A cysteine, sitting right beside another where a loop ran into a strand, marked one edge of the binding site on this HTH arsR-type domain-containing protein from Planctomycetaceae. A 66-residue minibinder lay across the site with its second strand and its helix. The complexes described here were computer models, so every binding outcome was a prediction rather than a measurement.

Target sequence: MEEKTDASARPIECAEKLKVLGEPIRFRLIEALQAGSMAVGDLAELLELPLMLVSHHLKVLLEYGFVQRQKEGRFVYYSLGDDVLRMNKLNLGCCELSFPASEDQRTKSGGEPL

Starting binder sequence: PIPYEIKIVATDDGKEYTLISRNEFETDEEVEEYAEELMEGFKELLEVLLGKGLEFSYTVTKRPDQ

Modelled complex:
């Protein structure tokens, strides 16, 4: 109870969030969702991974606040949480991760060879 | 409790990746323990993304009132 709402930034919590992102599949999901919300099936096809495996990782990301889940009719969509990724910064609440300002990495504008 | 800033920098081929955490601690031992846990998590993340061979360093700064 106290852990969820008191905004206490425990050291373990931040290190846990880093480890959540340190899983290759989960990081690839975050990258894919930068372009916008996607259904679980589309993410599984994009990553060429089994649906159940992708669904599992998305639920972990949801639990830790990296994504949000929206149901529209019969489809479930995932998208990045608000404030999670802004430009070259990843906000974990308890800490902030900054990437290089270089435009050669992780660009969606077509400047980086895919 | 004293406010601390922990800044961890990883360098890969001249590119810098930075983790900044600001928390309050009562002892330097608590800060060191927290910094080691952050370093481990940050290293694990970056090694997945970039591979091994990164250079890591960190600094701890006491930030009284400011």
């Amino acid at each position: 109870m106290e852990e969820k709402t008191d905004a206490s930034a425990r050291p373990i919590e931040c290190a846990e969030k880093l480890k959540v992102l340190g899983e290759p599949i989960r990081f690839r999901l975050i990258e894919a969702l930068q372009a916008g919300s996607m259904a679980v099936g589309d993410l599984a096809e994009l990553l060429e991974l089994p649906l159940m495996l992708v669904s599992h990782h998305l639920k972990v990301l949801l639990e830790y606040g990296f994504v949000q889940r929206q149901k529209e009719g019969r489809f479930v969509y995932y998208s990045l949480g608000d404030d999670v990724l802004r430009m070259n910064k990843l906000n974990l609440g308890c800490c902030e991760l900054s990437f290089p300002a270089s435009e050669d990495q992780r660009t969606k504008s077509g400047g980086e060879p895919l | 409790p004293i406010p601390y800033e922990i800044k961890i920098v990883a360098t890969d081929d001249g590119k810098e990746y930075t983790l900044i955490s600001r928390n309050e601690f009562e002892t330097d031992e608590e800060v060191e323990e927290y910094a080691e846990e952050l370093m481990e998590g940050f290293k694990e993340l970056l090694e997945v993304l970039l591979g091994k061979g990164l250079e890591f360093s960190y600094t701890v700064t006491k930030r009284p009132d400011q």

Each candidate added mutations to the working design, the best binder found up to that point, and was compared with it.

The first candidate was Glu16Arg/Leu19Ile/Leu45Met. Glu16 had grazed target Ser98 to Pro100, Leu19 had touched target Leu18, Cys95 and Leu97, and Leu45 had covered target Leu21, Gly22 and Phe27. Introducing these mutations kept predicted affinity about level, and they were not retained. Ile19 lost target Leu97, while Met45 gained it and Leu18 but left Phe27. These exchanges among nonpolar residues may have evened out.

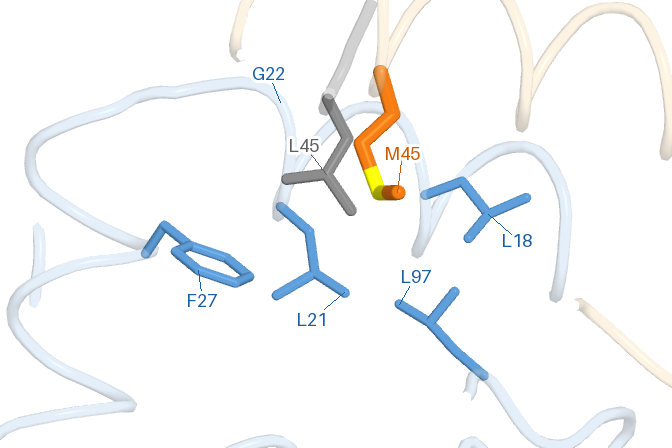
Leu45Met near target Leu18, Leu21, Gly22, Phe27 and Leu97, with the old side chain gray, the new one orange and target residues blue. The close-ups each come from a single predicted structure, whose polar contacts are dashed; the text counts only contacts that most of the models share.

In Tyr4Phe/Ile20Val/Val48Ile/Lys62Glu, only Ile20 and Val48 had held steady contacts, the former a backbone hydrogen bond with target Glu96, the latter with target Gly22 and Pro24. With these introduced, modeled binding was essentially unchanged, so the working design stood. Ile48 lost target Pro24. Val20 kept the hydrogen bond, as one would expect when strands pair through their main chains.

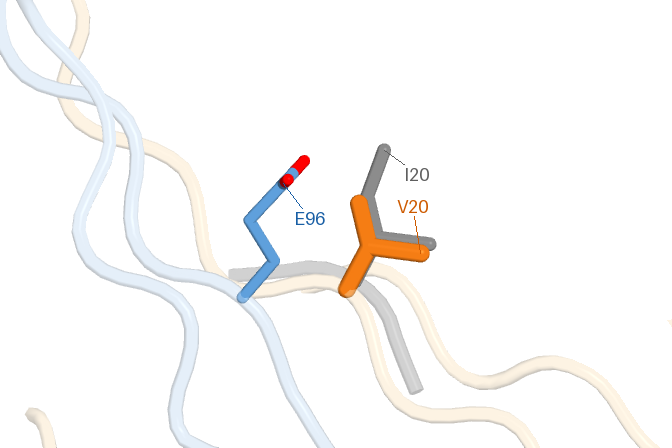
Ile20Val beside target Glu96.

Next came Pro3Leu/Glu16Pro/Leu49Met. Pro3 had no steady partner, Glu16 skimmed the target, and Leu49 rested on target Phe27. Swapping these in left a stronger predicted binder, which became the working design. Met49 reached target Phe99 as well as Phe27, and binder Val48 also met Phe27. Fuller coverage of these aromatic rings may have helped, though no mutation was tested alone.

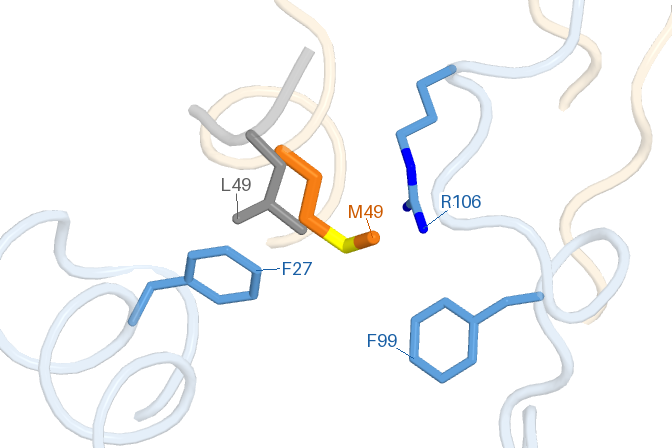
Leu49Met with target Phe27, Phe99 and Arg106.

Lys15Glu/Phe42Leu altered residues that had leaned on target Pro100 and Leu97, respectively. The computed verdict was improved binding, and both were carried forward. Glu15 still touched target Pro100, while Leu42 contacted both Leu18 and Leu97 of the target. Leucine perhaps fitted between them better than a flat ring, but the charge reversal could also have contributed.

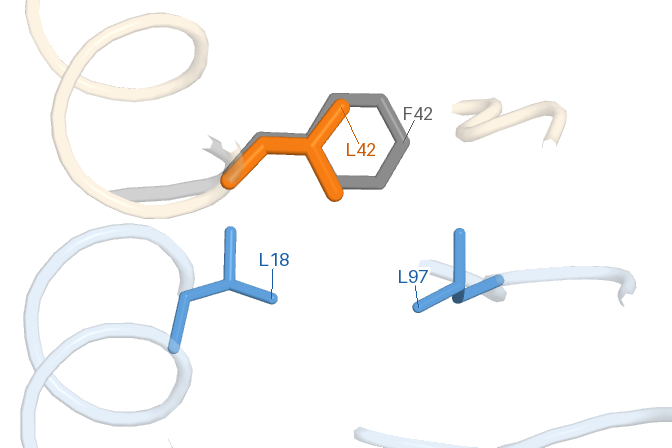
Phe42Leu with target Leu18 and Leu97.

Ser21Ala/Glu40Asp changed two polar residues. Ser21 had touched target Cys95 and hydrogen-bonded to the backbone of Cys94, and Glu40 had formed a salt bridge with target Lys19. The mutant looked like a step backward in the prediction and was dropped. Ala21 kept only the Cys95 contact, and the shorter Asp40 scarcely reached the lysine. Losing both polar links together may have been the cost.

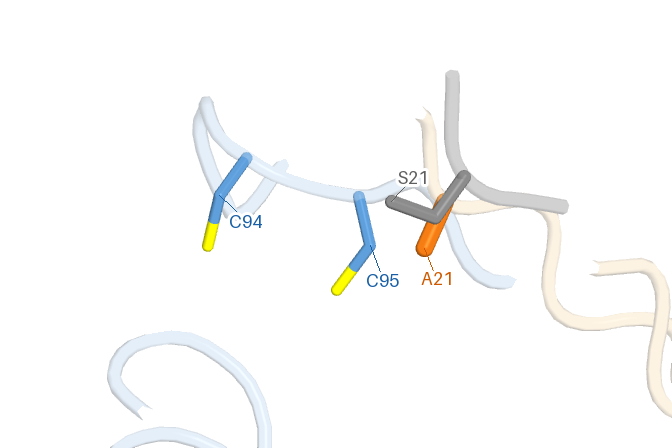
Ser21Ala beside target Cys94 and Cys95.

Before Leu19Ile/Leu38Tyr/Glu40Trp, Leu19 lay against target Cys95 and Leu97, Leu38 against target Cys14, and Glu40 paired with target Lys19. The set was predicted to leave the binder holding far less tightly, and it was discarded. No reliable placement on the target emerged. Since Leu19Ile had been tolerated in another combination, the bulky aromatic residues on the helix were the likelier suspects.

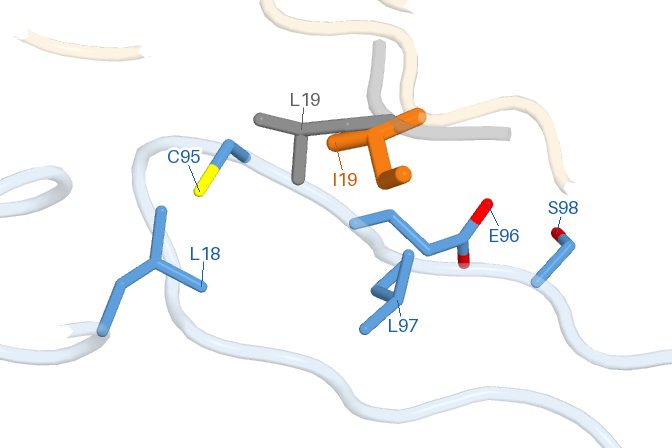
Leu19Ile, laid onto the earlier design's pose, near target Leu18 and Cys95 to Ser98.

Thr18Ile/Tyr34Glu/Glu40Asp/Glu44Val followed. Thr18 had shared a backbone hydrogen bond with target Ser98, Tyr34 had touched target Pro11, and both glutamates had engaged target Lys19. Introducing the set raised predicted affinity, making it the working design. Ile18 preserved the strand pairing, Val44 settled on target Gly22, and binder Glu37 took over the salt bridge from position 40. Valine may have suited the exposed helix surface at a glycine. Yet Glu34 sat near the like-charged target Glu13, Ser21 lost its hydrogen bond and Met49 lost target Phe99, so the contacts explained the gain only partly.

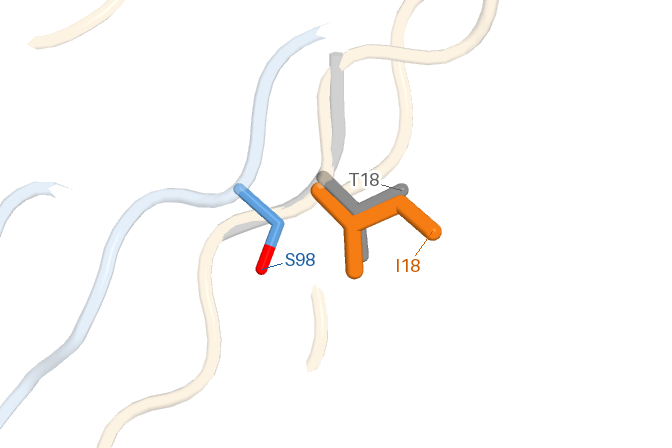
Thr18Ile beside target Ser98.

Pro16Val/Tyr17Glu/Leu19Val/Leu38Glu involved both strand and helix. Pro16 had brushed the target, Tyr17 had covered target Phe99 and Pro100, Leu19 target Cys95 and Leu97, and Leu38 target Cys14 and Ala15. When these entered the working design, predicted binding was greatly weakened, and they were rejected. The model could not dock the binder with confidence. Two glutamates at nonpolar contacts, where shedding water is costly for a charge, offered a plausible reason.

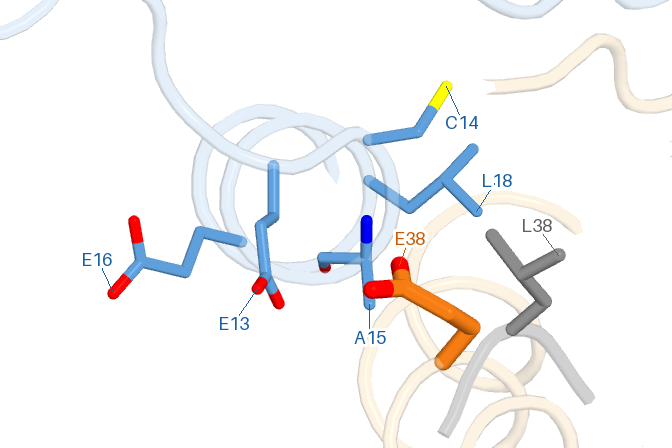
Leu38Glu, laid onto the earlier design's pose, near target Glu13 to Glu16 and Leu18.

In Asp40Ser/Leu42Val/Met49Phe, Asp40 had been marginal to target Lys19, Leu42 had sat between target Leu18 and Leu97, and Met49 on target Phe27. The swap left a much weaker predicted binder, which was set aside. Ser40 stayed marginal and Phe49 still met target Phe27, but Val42 only brushed the two leucines. Valine was probably too short, although the rigid ring at 49 may have shared the blame.

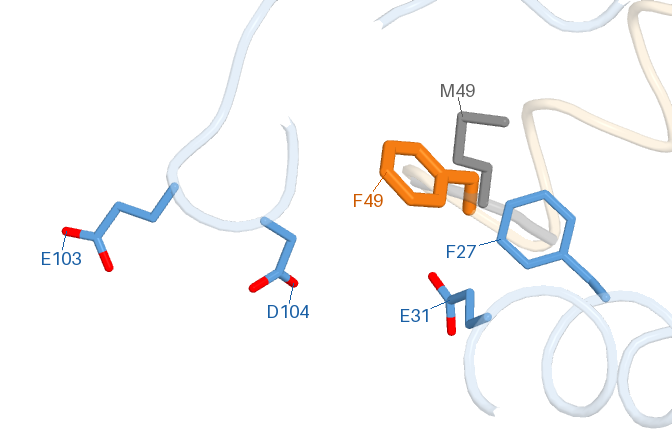
Met49Phe with target Phe27, Glu31, Glu103 and Asp104.

Glu15Tyr/Ile18Leu/Arg22Lys/Leu45Glu came next. Glu15 had touched target Pro100, Ile18 had paired with target Ser98, Arg22 had grazed target Cys94, and Leu45 had covered target Leu21, Gly22 and Phe27. The modeled verdict was sharply reduced binding, so the working design remained. No dependable complex was obtained. A carboxylate at 45, facing the middle of the hydrophobic patch, was the most likely cause.

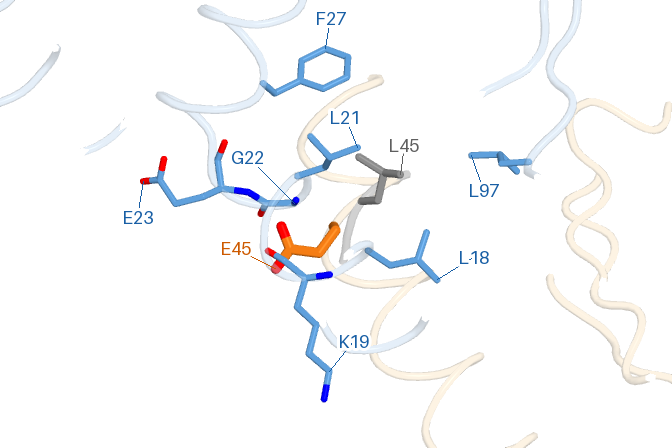
Leu45Glu, laid onto the earlier design's pose, among target Leu18, Leu21, Gly22, Phe27 and Leu97.

Met39Ala/Tyr58Met changed a helix residue and a third-strand residue, neither in steady contact with the target. In the model this mutant looked like a setback, and it was not kept. The replacements made no steady contacts either, so the interface did not explain the result. Smaller side chains may have loosened the binder's own fold.

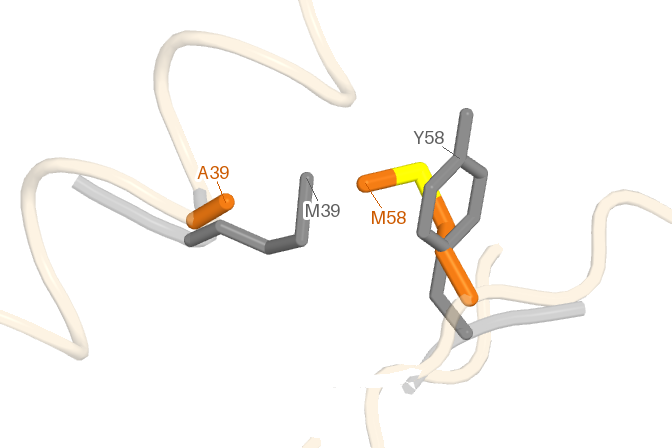
Met39Ala/Tyr58Met, with no target residue close enough to be drawn.

Leu38Ile/Leu45Met/Val48Glu ran along the helix, where Leu38 had met target Cys14 and Ala15, Leu45 target Leu21, Gly22 and Phe27, and Val48 target Gly22, Pro24 and Phe27. By prediction it left the binder attached far less tightly, and it was abandoned. Met45 widened its contacts, but Ile38 lost target Ala15 and Glu48 lost target Phe27. Binder Leu19 also left target Leu97, and the Glu37 salt bridge opened. With Met45 tolerated earlier, suspicion fell on the charge at 48 and the altered branching at 38.

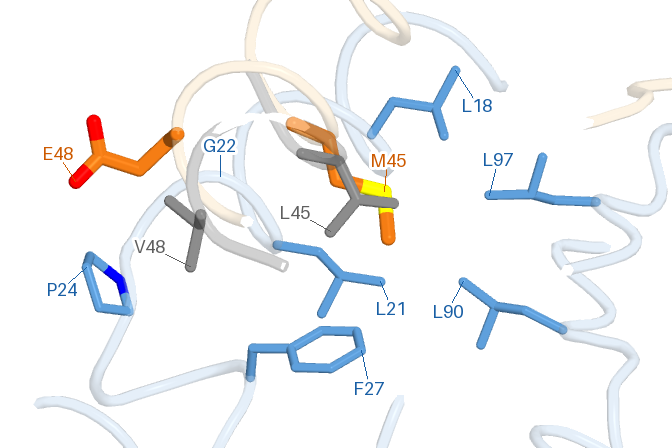
Leu45Met and Val48Glu near target Leu18, Leu21, Gly22, Pro24, Phe27 and Leu97.

In Asn23Glu/Glu37Lys, Asn23 had lacked a steady contact, while Glu37 had held the salt bridge to target Lys19. Introducing the pair kept computed affinity about the same, and the working design stayed. Glu23 touched target Cys94, and Lys37 merely skimmed target Ala15. The salt bridge thus seemed dispensable, unless the new contact made up for it.

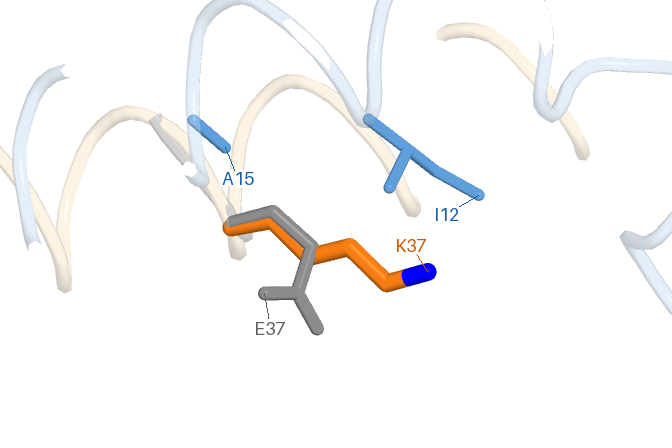
Glu37Lys, with the old binder laid onto the new pose, near target Ile12 and Ala15.

Glu15Gln/Pro16Trp/Arg22Tyr/Leu38Ile replaced Glu15 at target Pro100, the lightly touching Pro16 and Arg22, and Leu38 at target Cys14 and Ala15. With these introduced, predicted binding was severely weakened, and none was retained. The binder shifted: Tyr17 left target Phe99 and Pro100, Ile18 lost its bond to target Ser98, and Leu3 paired with target Cys94. Ile38 made only glancing contact. Disruption of the original strand pairing probably mattered, but it could not be traced to one mutation.

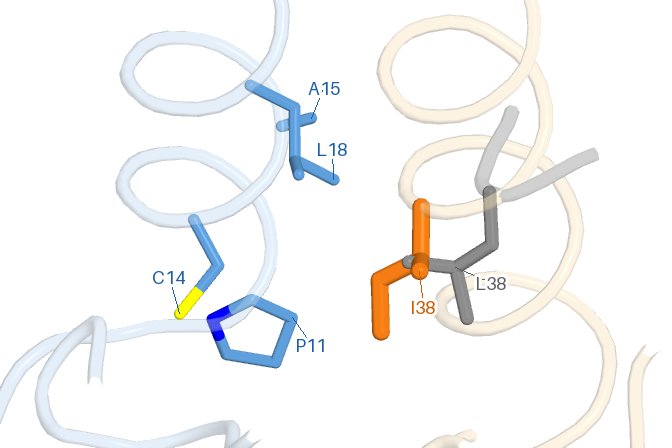
Leu38Ile near target Pro11, Cys14, Ala15 and Leu18.

Of the residues changed in Ser21Phe/Asp28Arg/Ser57Thr/Pro64Glu, only Ser21 had been at the interface, lightly touching target Cys94 and Cys95. Swapping these in gave a weaker predicted binder, which was passed over. Phe21 pressed against both cysteines and target Cys14, while the Glu37 salt bridge disappeared. The ring may have nudged the helix, though the distant mutations could not be excluded.

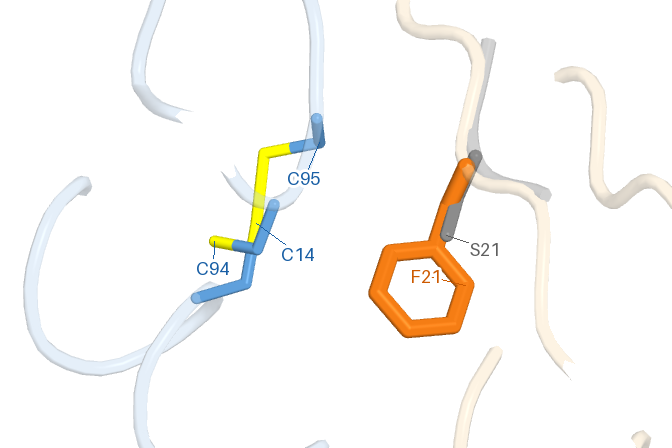
Ser21Phe, with the old binder laid onto the new pose, near target Cys14, Cys94 and Cys95.

In Ile20Ala/Glu37His/Asp40Glu/Leu45Phe, Ile20 had paired with target Glu96, Glu37 had bridged to target Lys19, Asp40 had grazed that lysine, and Leu45 had covered target Leu21, Gly22 and Phe27. The predicted verdict was greatly reduced binding, and the candidate was dropped. Ala20 kept its backbone bond, Glu40 took the salt bridge that His37 gave up, and Phe45 additionally reached target Leu18, Leu97 and Phe99. The extra contacts did not explain the loss. Phenylalanine may have crowded the patch, or alanine weakened the strand.

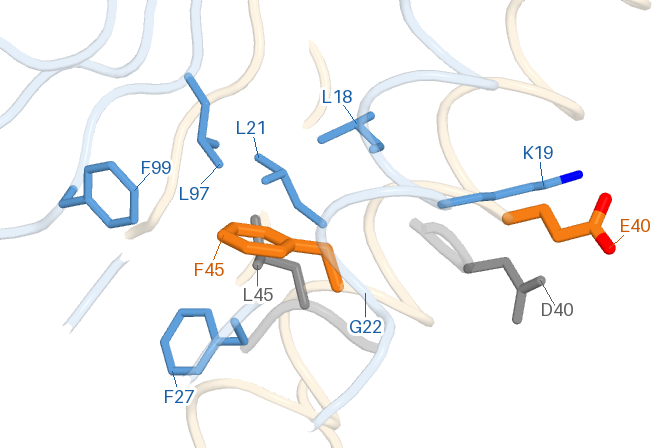
Leu45Phe and Asp40Glu near target Leu18, Lys19, Leu21, Gly22, Phe27, Leu97 and Phe99.

The best design overall therefore carried Pro3Leu/Lys15Glu/Glu16Pro/Thr18Ile/Tyr34Glu/Glu40Asp/Phe42Leu/Glu44Val/Leu49Met. It was predicted to bind far better than the starting design, with a confidently modeled interface.

Final binder sequence: PILYEIKIVATDDGEPYILISRNEFETDEEVEEEAEELMDGLKVLLEVMLGKGLEFSYTVTKRPDQ

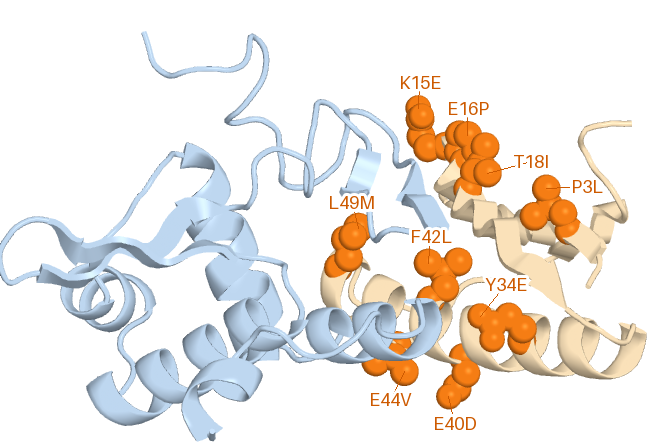
The final complex, with the target pale blue, the binder pale orange and side chains that differ from the start as orange spheres.

The predictions favored a binder strand paired through positions 18 and 20 with the backbone of target Ser98 and Glu96. Alongside it, Tyr17 covered target Phe99 and Pro100, and Leu19 met target Cys95 and Leu97. On the helix they favored medium-sized nonpolar side chains: leucine at 38 for target Cys14 and Ala15, at 42 for Leu18 and Leu97, and at 45 for Leu21, Gly22 and Phe27. Valines at 44 and 48 and methionine at 49 completed the cover over target Gly22, Pro24 and Phe27. A salt bridge to target Lys19 appeared optional.

The changes to avoid, mostly inferred from combined mutations, were acidic residues at binder positions 17, 38, 45 and 48, new aromatic rings at 21, 38, 45 and 49, isoleucine at 38, valine at 42, and the joint trimming of Met39 and Tyr58. Against this target, the models appeared to reward a close fit more than additional contacts.